Mutations in a minibinder directed at a Pedobacter Hpt domain

The target is an Hpt domain-containing protein from Pedobacter, possibly a single domain of it.

Target sequence: MVELEDSMQRPDSHFNFDRMYKYLGNDKESIKEILLMVLDELKLSVQKFEDHIFNGSLQEIKNTAHKLIGTTASVGLEKLCATAKKIEQIKYFDSETLQLLLSKLKTEASLVKKLIKSYLINS

Starting binder sequence: SEEERARQALKIIEMLLSMQKMPGDENGPGLSDSLLEQIIEMVRRRVKSGKAALREAEEKLEEIREKGAATRAETIEILEILINHVREALAQ

Computed backbone of the complex, before any changes:
């Protein structure tokens, strides 16, 4: 066990603010702006997943997941990124598996949205 | 102030660029086209001069959309165009 806990990131973190704070510091307006952009991206991604699962469009599902991986990794949304990676790795359209993964994604996105809104209210 | 908002935009873009340049797969996924579009629009709202740089960034984004998702390398290109644009405007 090492005393450098923050040097070993785990995928069970809902939102790792450390990366944002490292580069933006106490610039709350800049943090607020990127957080609002992230909320818009999450909303768009969920809508696209729902549409593409309904249409059976596996390649579009994987494209949406691919884009989400990049964005979530860049801002420290580790659990969302992990779920998006699982969606991207699906090889065959399976509505039950995709609906389960989407449900996990929506649950985590809702938690992240609450954390962001709490931060914006207190700032 | 317009200068403060431009400096805030610069800080956001610089942070994103530093994350994209961390060691890793340059051909892996970078920022989504929707997030890149929002960043371009943020710069357009805050920096009124230098439309050629914004047009270049928009053209690269359209190429990415036609090819699929952006790589980290492609994201870096767009972010560097935007950073240079904002820095030039702030130097005025």
């Amino acid at each position: 066990m090492v005393e450098l806990e923050d040097s070993m990131q785990r995928p069970d973190s809902h939102f790792n603010f450390d990366r944002m704070y490292k580069y933006l510091g106490n610039d709350k307006e800049s943090i607020k702006e990127i957080l609002l952009m992230v909320l818009d991206e999450l909303k768009l991604s969920v809508q696209k997943f729902e549409d593409h699962i309904f249409n059976g469009s596996l390649q579009e599902i994987k494209n949406t997941a691919h884009k989400l991986i990049g964005t979530t990794a860049s801002v420290g949304l580790e659990k969302l990124c992990a779920t998006a990676k699982k969606i991207e790795q699906i090889k065959y359209f399976d509505s039950e598996t995709l609906q389960l993964l989407l449900s996990k994604l929506k649950t985590e996105a809702s938690l992240v949205k609450k954390l962001i809104k709490s931060y914006l209210i207190n700032s | 102030s317009e200068e403060e908002r431009a400096r805030q935009a610069l800080k956001i873009i610089e942070m994103l660029l530093s994350m994209q340049k961390m060691p890793g797969d340059e051909n892996g996924p970078g920022l989504s086209d929707s997030l890149l579009e929002q960043i371009i629009e943020m710069v357009r709202r805050r920096v009124k001069s230098g439309k050629a740089a914004l047009r270049e960034a928009e053209e690269k984004l359209e190429e990415i959309r036609e090819k699929g998702a952006a790589t980290r390398a492609e994201t870096i290109e767009i972010l560097e165009i935007l950073i240079n644009h904002v820095r030039e405007a702030l130097a005025q």

All structures and outcomes here are computed predictions, with no affinity measurement behind them.

1. The starting binder, which serves as the reference until a trial surpasses it, receives M to W at position 15 and Q to T at 20 in helix 1, plus G to D at loop position 30. Binder M15 rests on target M20, Y23 and L24, Q20 hydrogen-bonds to target S74, and G30 grazes target K67, G70 and T71. The variant is inferior by the score. The tryptophan reaches target I34, S74 and V75 but leaves L24, and the aspartate bonds to target H66. Threonine, perhaps too short, loses the S74 bond, which may contribute to the decline.

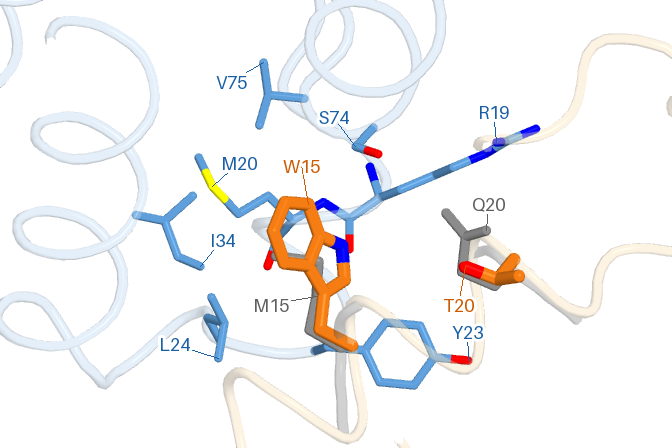
M to W at position 15 and Q to T at 20 near target M20, Y23 and S74, with old side chains gray, new ones orange and target residues blue. The close-ups each come from a single predicted structure, whose polar contacts are dashed; the description keeps to bonds found in a majority of the models.

2. This trial combines L to V at loop position 31 with D to N at 33 and L to F at 35 in helix 2. Binder L31 brushes target G70, T71 and S74, D33 forms a salt bridge with target K67, and L35 lies against target M37. By the score, the result is inferior. Valine meets target T71 and phenylalanine spreads over target I34, M37 and T71, but neutral asparagine cannot keep the bridge, and binder S34 loses its hydrogen bond to target E41. The added packing apparently does not compensate.

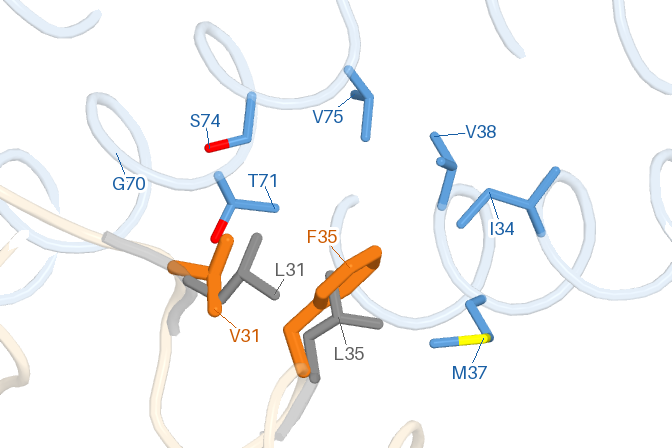
L to F at position 35 and L to V at 31, with target I34, M37 and T71.

3. The mutations are L to D at position 16 in helix 1, P to R at loop position 29 and R to P at 46 in helix 2. Binder L16 touches target I34, P29 sits on target H66, I69 and G70, and R46 pairs with target E33. This design is far inferior by the score and has no reliably predicted placement. A charge facing a nonpolar surface and a proline within a helix are both plausible causes.

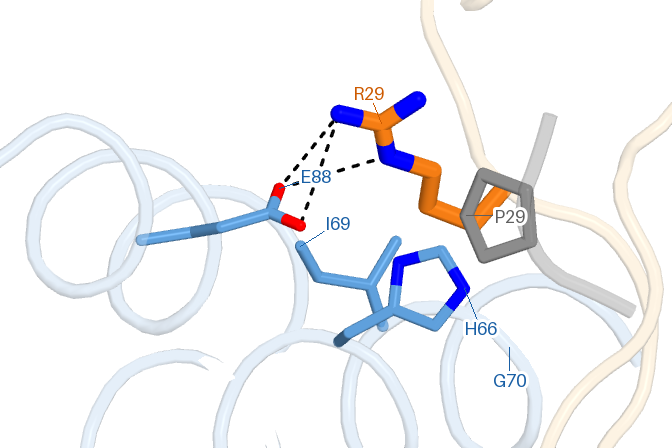
P to R at position 29, with target H66, I69 and G70.

4. Q to K at position 8 in helix 1 accompanies L to V at 35. Binder Q8 only skims target D27, E29 and S30, while L35 contacts target M37. The pair proves superior by the score, and both mutations enter the reference. The lysine forms a salt bridge with target D27, the valine lies against target E41, and binder I39 takes up contact with target M37. The new charge pair may explain the gain, which comes despite loss of the bond from binder S34 to target E41.

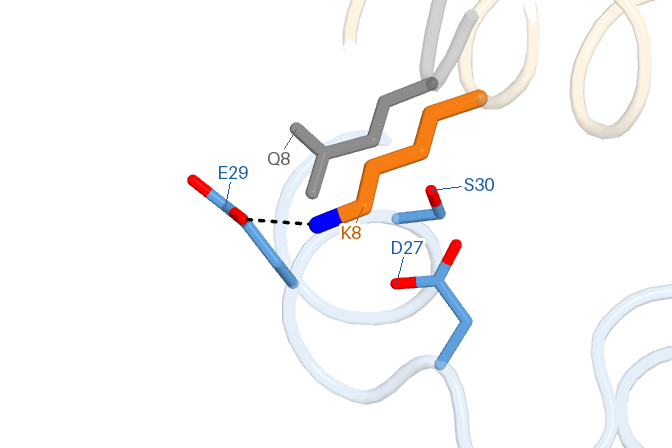
Q to K at position 8, beside target D27, E29 and S30.

5. Next come M to L at position 15, S to N at 18 and G to N at 30. Binder M15 contacts target M20, Y23 and I34, S18, a turn along helix 1, hydrogen-bonds to that tyrosine, and G30 lies loosely near target G70. The score rates the variant inferior. Leucine touches target L24 and I34 but misses M20 and Y23, the asparagines find no firm partner, and binder K8 loses its bridge. A branched leucine may fit this patch less well than flexible methionine.

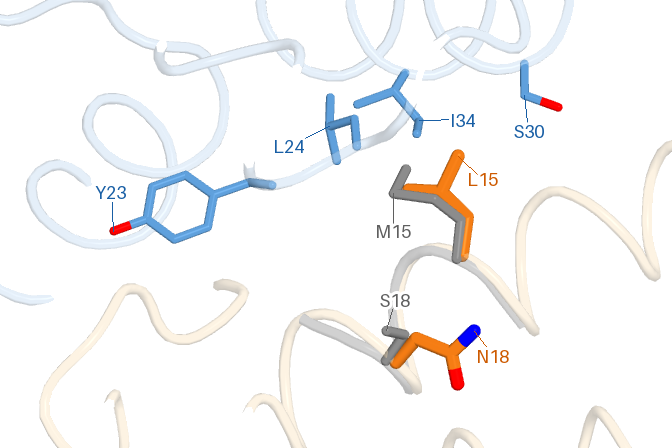
M to L at position 15 and S to N at 18 near target Y23, L24 and I34, with the old binder superposed on the new pose.

6. L to A at position 31 is paired with D to F at 33. In the reference, binder L31 leans on target S74 and D33 bridges to target K67. The outcome is far inferior by the score, and the complex cannot be modelled with confidence. Trimming a loop side chain while replacing an acid with a large nonpolar ring may remove two neighbouring supports at once.

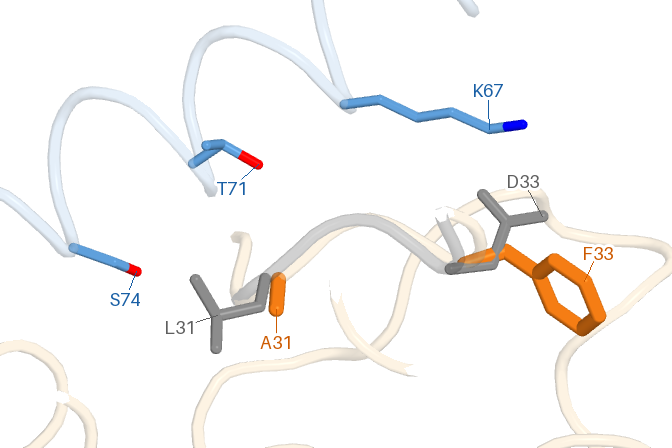
L to A at position 31 and D to F at 33 near target K67, T71 and S74, superposed on the earlier pose.

7. Helix 1 takes M to F at position 15 and P to M at 23, and helix 2 takes Q to K at 38. Binder M15 touches target M20, Y23 and I34, P23 has no stable partner, and Q38 rests on target M37. Superior by the score, this design becomes the reference with all three mutations. The phenylalanine adds target R19 and L24, the methionine reaches target A73 and S74, and the lysine extends to target D40, although binder S18 loses its hydrogen bond. Broader packing is the likely benefit, but no single mutation can claim it.

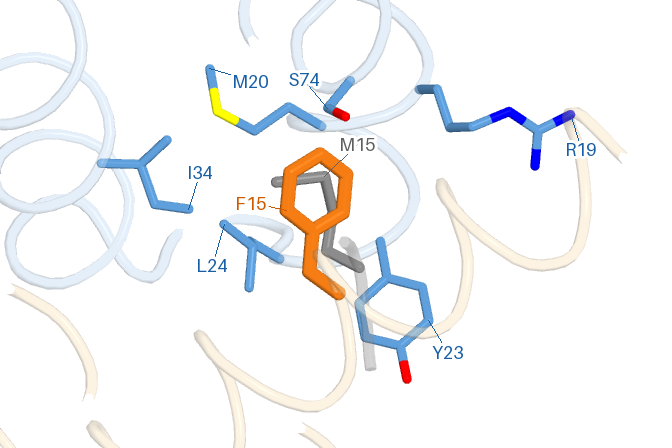
M to F at position 15, among target R19, M20, Y23, L24 and I34.

8. The trial makes F to V at position 15, M to S at 22 in helix 1 and K to M at 38. Binder F15 spans target R19, M20, Y23, L24 and I34, M22 lies along target R19, and K38 touches target M37 and D40. The combination is inferior by the score. Valine retains only target Y23 and L24, serine makes no lasting contact, and methionine keeps the lysine's partners. The smaller side chains on helix 1 probably leave its patch underfilled.

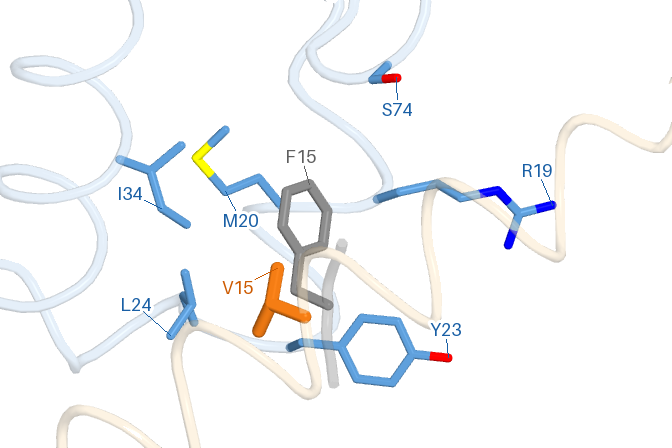
F to V at position 15, with target M20, Y23, L24 and I34.

9. M to Q at position 22 and P to N at 29 join I to Y at 39 in helix 2. Binder M22 contacts target R19, P29 covers target H66, I69 and G70, and I39 meets target M37. By the score, the variant is inferior by a wide margin. Yet the glutamine hydrogen-bonds to target R19, the asparagine bonds to target H66, and the tyrosine stays on target M37. Position 29 leaves target G70 and binder M42 leaves target E33, but these modest losses hardly explain so large a drop.

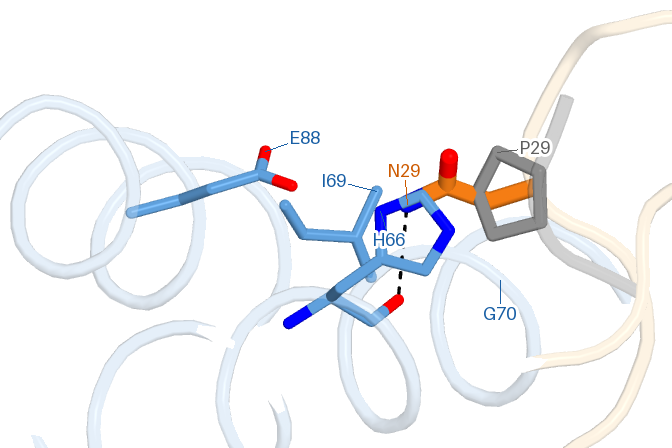
P to N at position 29, beside target H66, I69 and G70.

10. Here the mutations are K to G at position 11 in helix 1 and M to H at 42 in helix 2. Binder K11 forms a salt bridge with target D27, and M42 rests against target E33. The design comes out inferior by the score. Both new residues make only glancing contacts, and binder I12 also parts from target E33. Besides removing a charge pair, glycine may loosen the helix.

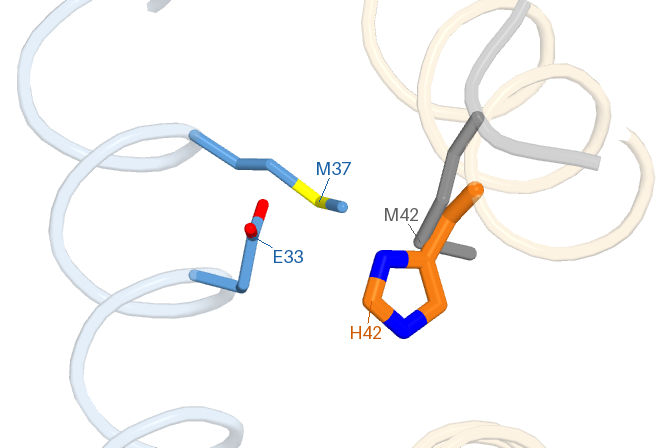
M to H at position 42, with target E33 and M37.

11. The loop receives P to A at position 29 and L to M at 31. Binder P29 sits on target H66, I69 and G70, while L31 just reaches target T71 and S74. This pair is inferior by the score. Alanine loses target G70, the new methionine remains marginal, and binder M23 slips off target S74, although binder R45 gains a bridge to target E33. Proline's rigid ring may help shape the loop to the target helix.

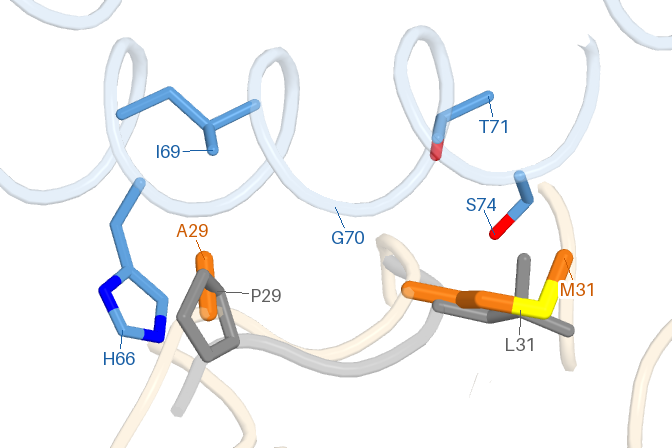
P to A at position 29 and L to M at 31, with target H66, I69, G70 and S74.

12. F to W at position 15 comes with S to K at loop position 32 and R to K at 46. Binder F15 occupies the patch around target M20 and Y23, S32 hydrogen-bonds to target E41 and T71, and R46 bridges to target E33. The score is essentially unchanged, and the reference stays. Tryptophan trades target R19 for V75, binder K32 bridges to target E41 but lies near the like charge of target K48, and binder K46 preserves the E33 bridge. New polar links to target E41 may offset losses that include the bridge from binder D33 to target K67.

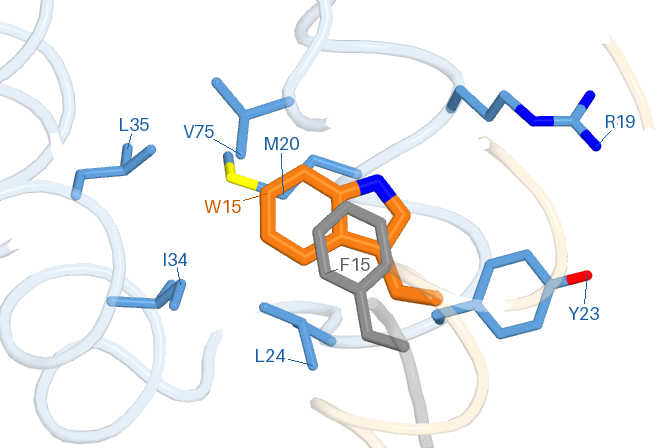
F to W at position 15, among target M20, Y23, I34 and V75.

13. The trial introduces K to H at position 8, M to N at 23 and V to K at 35. Binder K8 pairs with target D27, M23 covers target A73 and S74, and V35 touches target E41. The score marks this variant as far inferior, and no dependable binding geometry emerges. Mostly neutral histidine is a poor substitute in a salt bridge, and two nonpolar side chains turn polar, so several causes are possible.

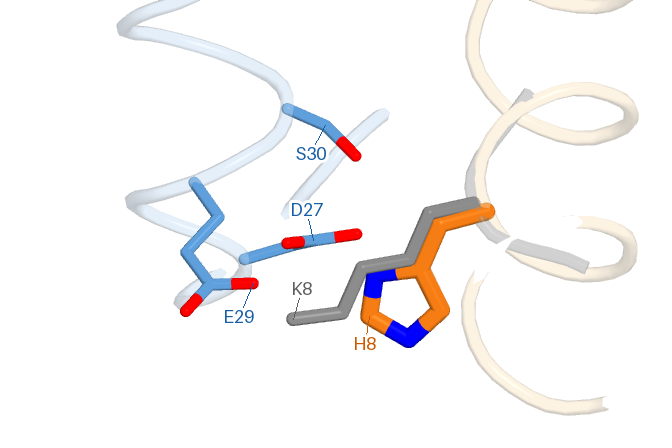
K to H at position 8 near target D27, E29 and S30, superposed on the earlier pose.

14. E to I at position 14 in helix 1 is combined with M to F at 23 and K to L at 38. Binder E14 lies against target Y23, M23 against target A73 and S74, and K38 against target M37 and D40. The result is inferior by the score. Isoleucine has no steady partner, phenylalanine keeps only target A73, and leucine only target M37. The flexible original chains may reach surfaces that these more hydrophobic ones miss.

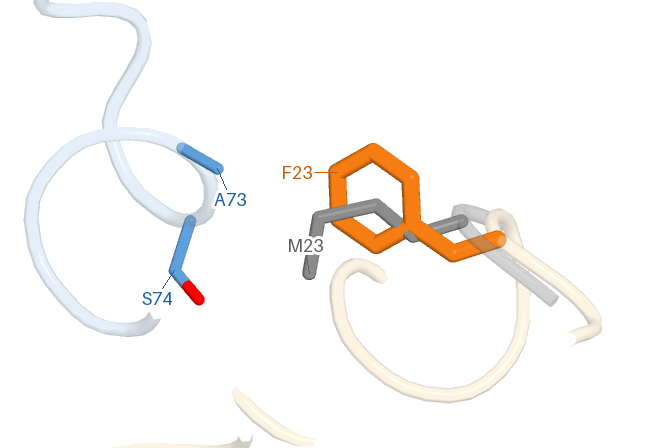
M to F at position 23, with target A73 and S74.

15. The binder takes M to Y at position 23 and I to V at 39. Its M23 touches target A73 and S74, and its I39 touches target M37. By the score, this design is inferior. Valine keeps the M37 contact and binder R45 gains a bridge to target E33, but the new tyrosine holds only target A73. Together with trial 14, this suggests that a rigid ring suits the site less well than methionine, though neither trial isolates it.

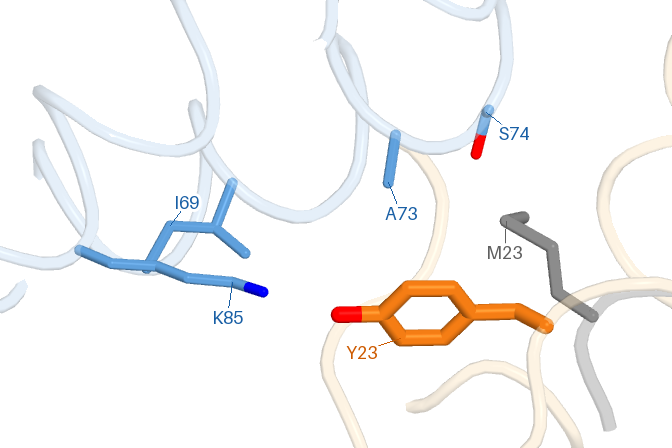
M to Y at position 23, near target I69, A73 and S74.

16. The mutations are E to V at position 63 in helix 3, A to S at loop position 69 and I to K at 76 in helix 4. Of these binder residues, only A69 has a steady contact, with target K67. The variant is superior by the score, and all three mutations pass into the reference. Serine keeps that contact, while the other two still have none. Elsewhere, binder F15 gains target V75, and binder R45 bridges to target E33 as binder I12 leaves it. Contacts at the mutated sites do not explain the gain, which may be indirect.

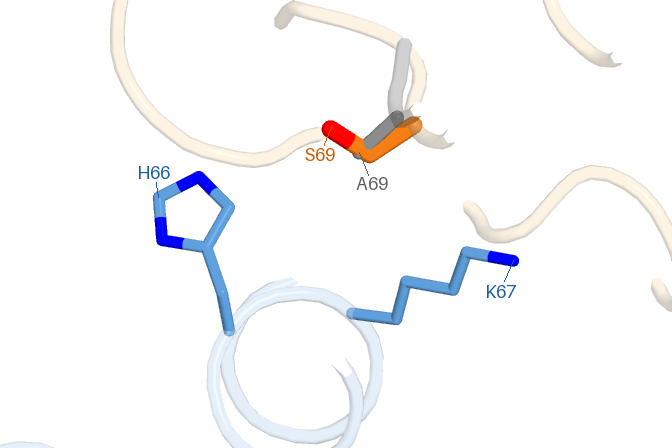
A to S at position 69, beside target H66 and K67.

17. Helix 1 receives L to M at position 16 and Q to A at 20. Binder L16 grazes target S74 and V75, and Q20 hydrogen-bonds to target S74. The pair is inferior by the score. Methionine finds target I34, but alanine cannot make the hydrogen bond, and binder F15 loses target V75. As in trial 1, the missing bond to target S74 is a plausible cost.

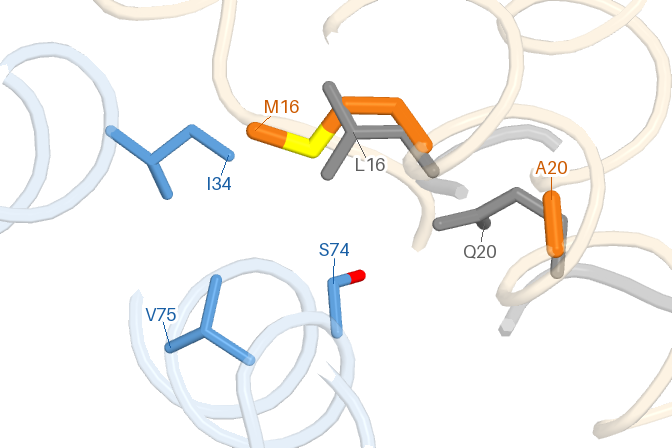
L to M at position 16 and Q to A at 20, with target I34, S74 and V75.

18. M to R at position 19 in helix 1 accompanies S to K at 32 and R to F at 46. Binder M19 nestles among target R19, S74 and V75, S32 bonds to target E41 and T71, and R46 pairs with target E33. Far inferior by the score, the design has no trustworthy predicted pose. The same lysine appears in trial 12 without net harm, so suspicion falls more on placing arginine beside the target's own R19, or on removing a positive partner of target E33.

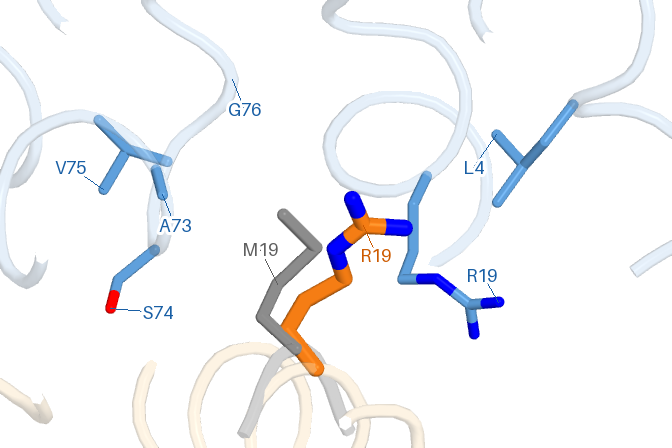
M to R at position 19 near target R19, S74 and V75, superposed on the earlier pose.

19. This trial makes K to E at position 11, F to V at 15 and G to P at 30. Binder K11 brushes target Y23 and L24, F15 contacts target R19, M20, Y23, I34 and V75, and G30 skims the surface around target G70. The variant is far inferior by the score, with a placement too uncertain to assign contacts. An acid near target D27, an underfilled hydrophobic patch and a constrained loop backbone could each contribute.

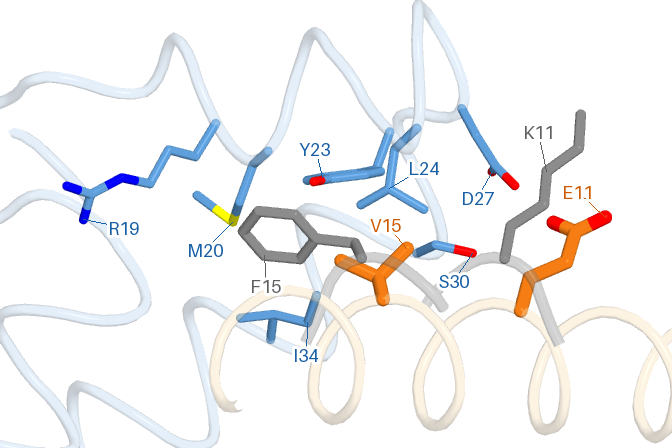
F to V at position 15 and K to E at 11 near target M20, Y23 and D27, superposed on the earlier pose.

The best design overall is that of trial 16, which also carries the mutations of trials 4 and 7. It is far superior to the starting binder by the score, and its interface is predicted with confidence.

Final binder sequence: SEEERARKALKIIEFLLSMQKMMGDENGPGLSDSVLEKIIEMVRRRVKSGKAALREAEEKLEVIREKGSATRAETKEILEILINHVREALAQ

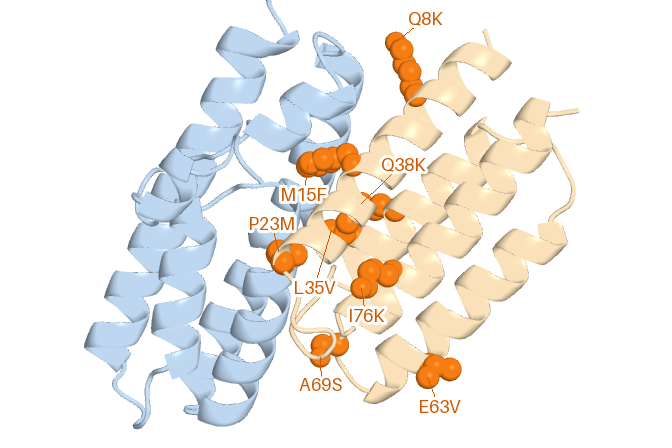
The whole final complex, with the target pale blue, the binder pale orange and side chains that differ from the start as orange spheres.

Because every trial changes several residues, the preferences of individual positions remain inferences. Along binder helix 1, the predictions favor broad nonpolar coverage of target R19, M20, Y23, I34 and V75. Binder position 15 suits a large aromatic side chain, with phenylalanine in the best design and tryptophan tolerated in one combination. Flexible methionines at 19, 22 and 23 extend the packing from target R19 to A73 and S74, and glutamine at 20 supplies a hydrogen bond to target S74.

In the binder loop, the predictions favor keeping P29, G30 and L31 along the target helix that runs from H66 to S74, with a polar partner for target E41 at position 32. On helix 2, binder V35, I39 and the aliphatic stem of K38 gather around target M37. Complementary charges complete the modelled interface: binder K8 with target D27, binder D33 with target K67, and binder R45 and R46 with target E33.

The predictions disfavor combinations that shrink binder position 15, shorten 20, put an aromatic ring at 23 or replace the loop's proline or glycine. Several of the poorest designs put a charge at nonpolar position 16, 19 or 35, or remove the positive charge at 46. Added hydrogen bonds or greater hydrophobicity alone do not ensure better predicted binding.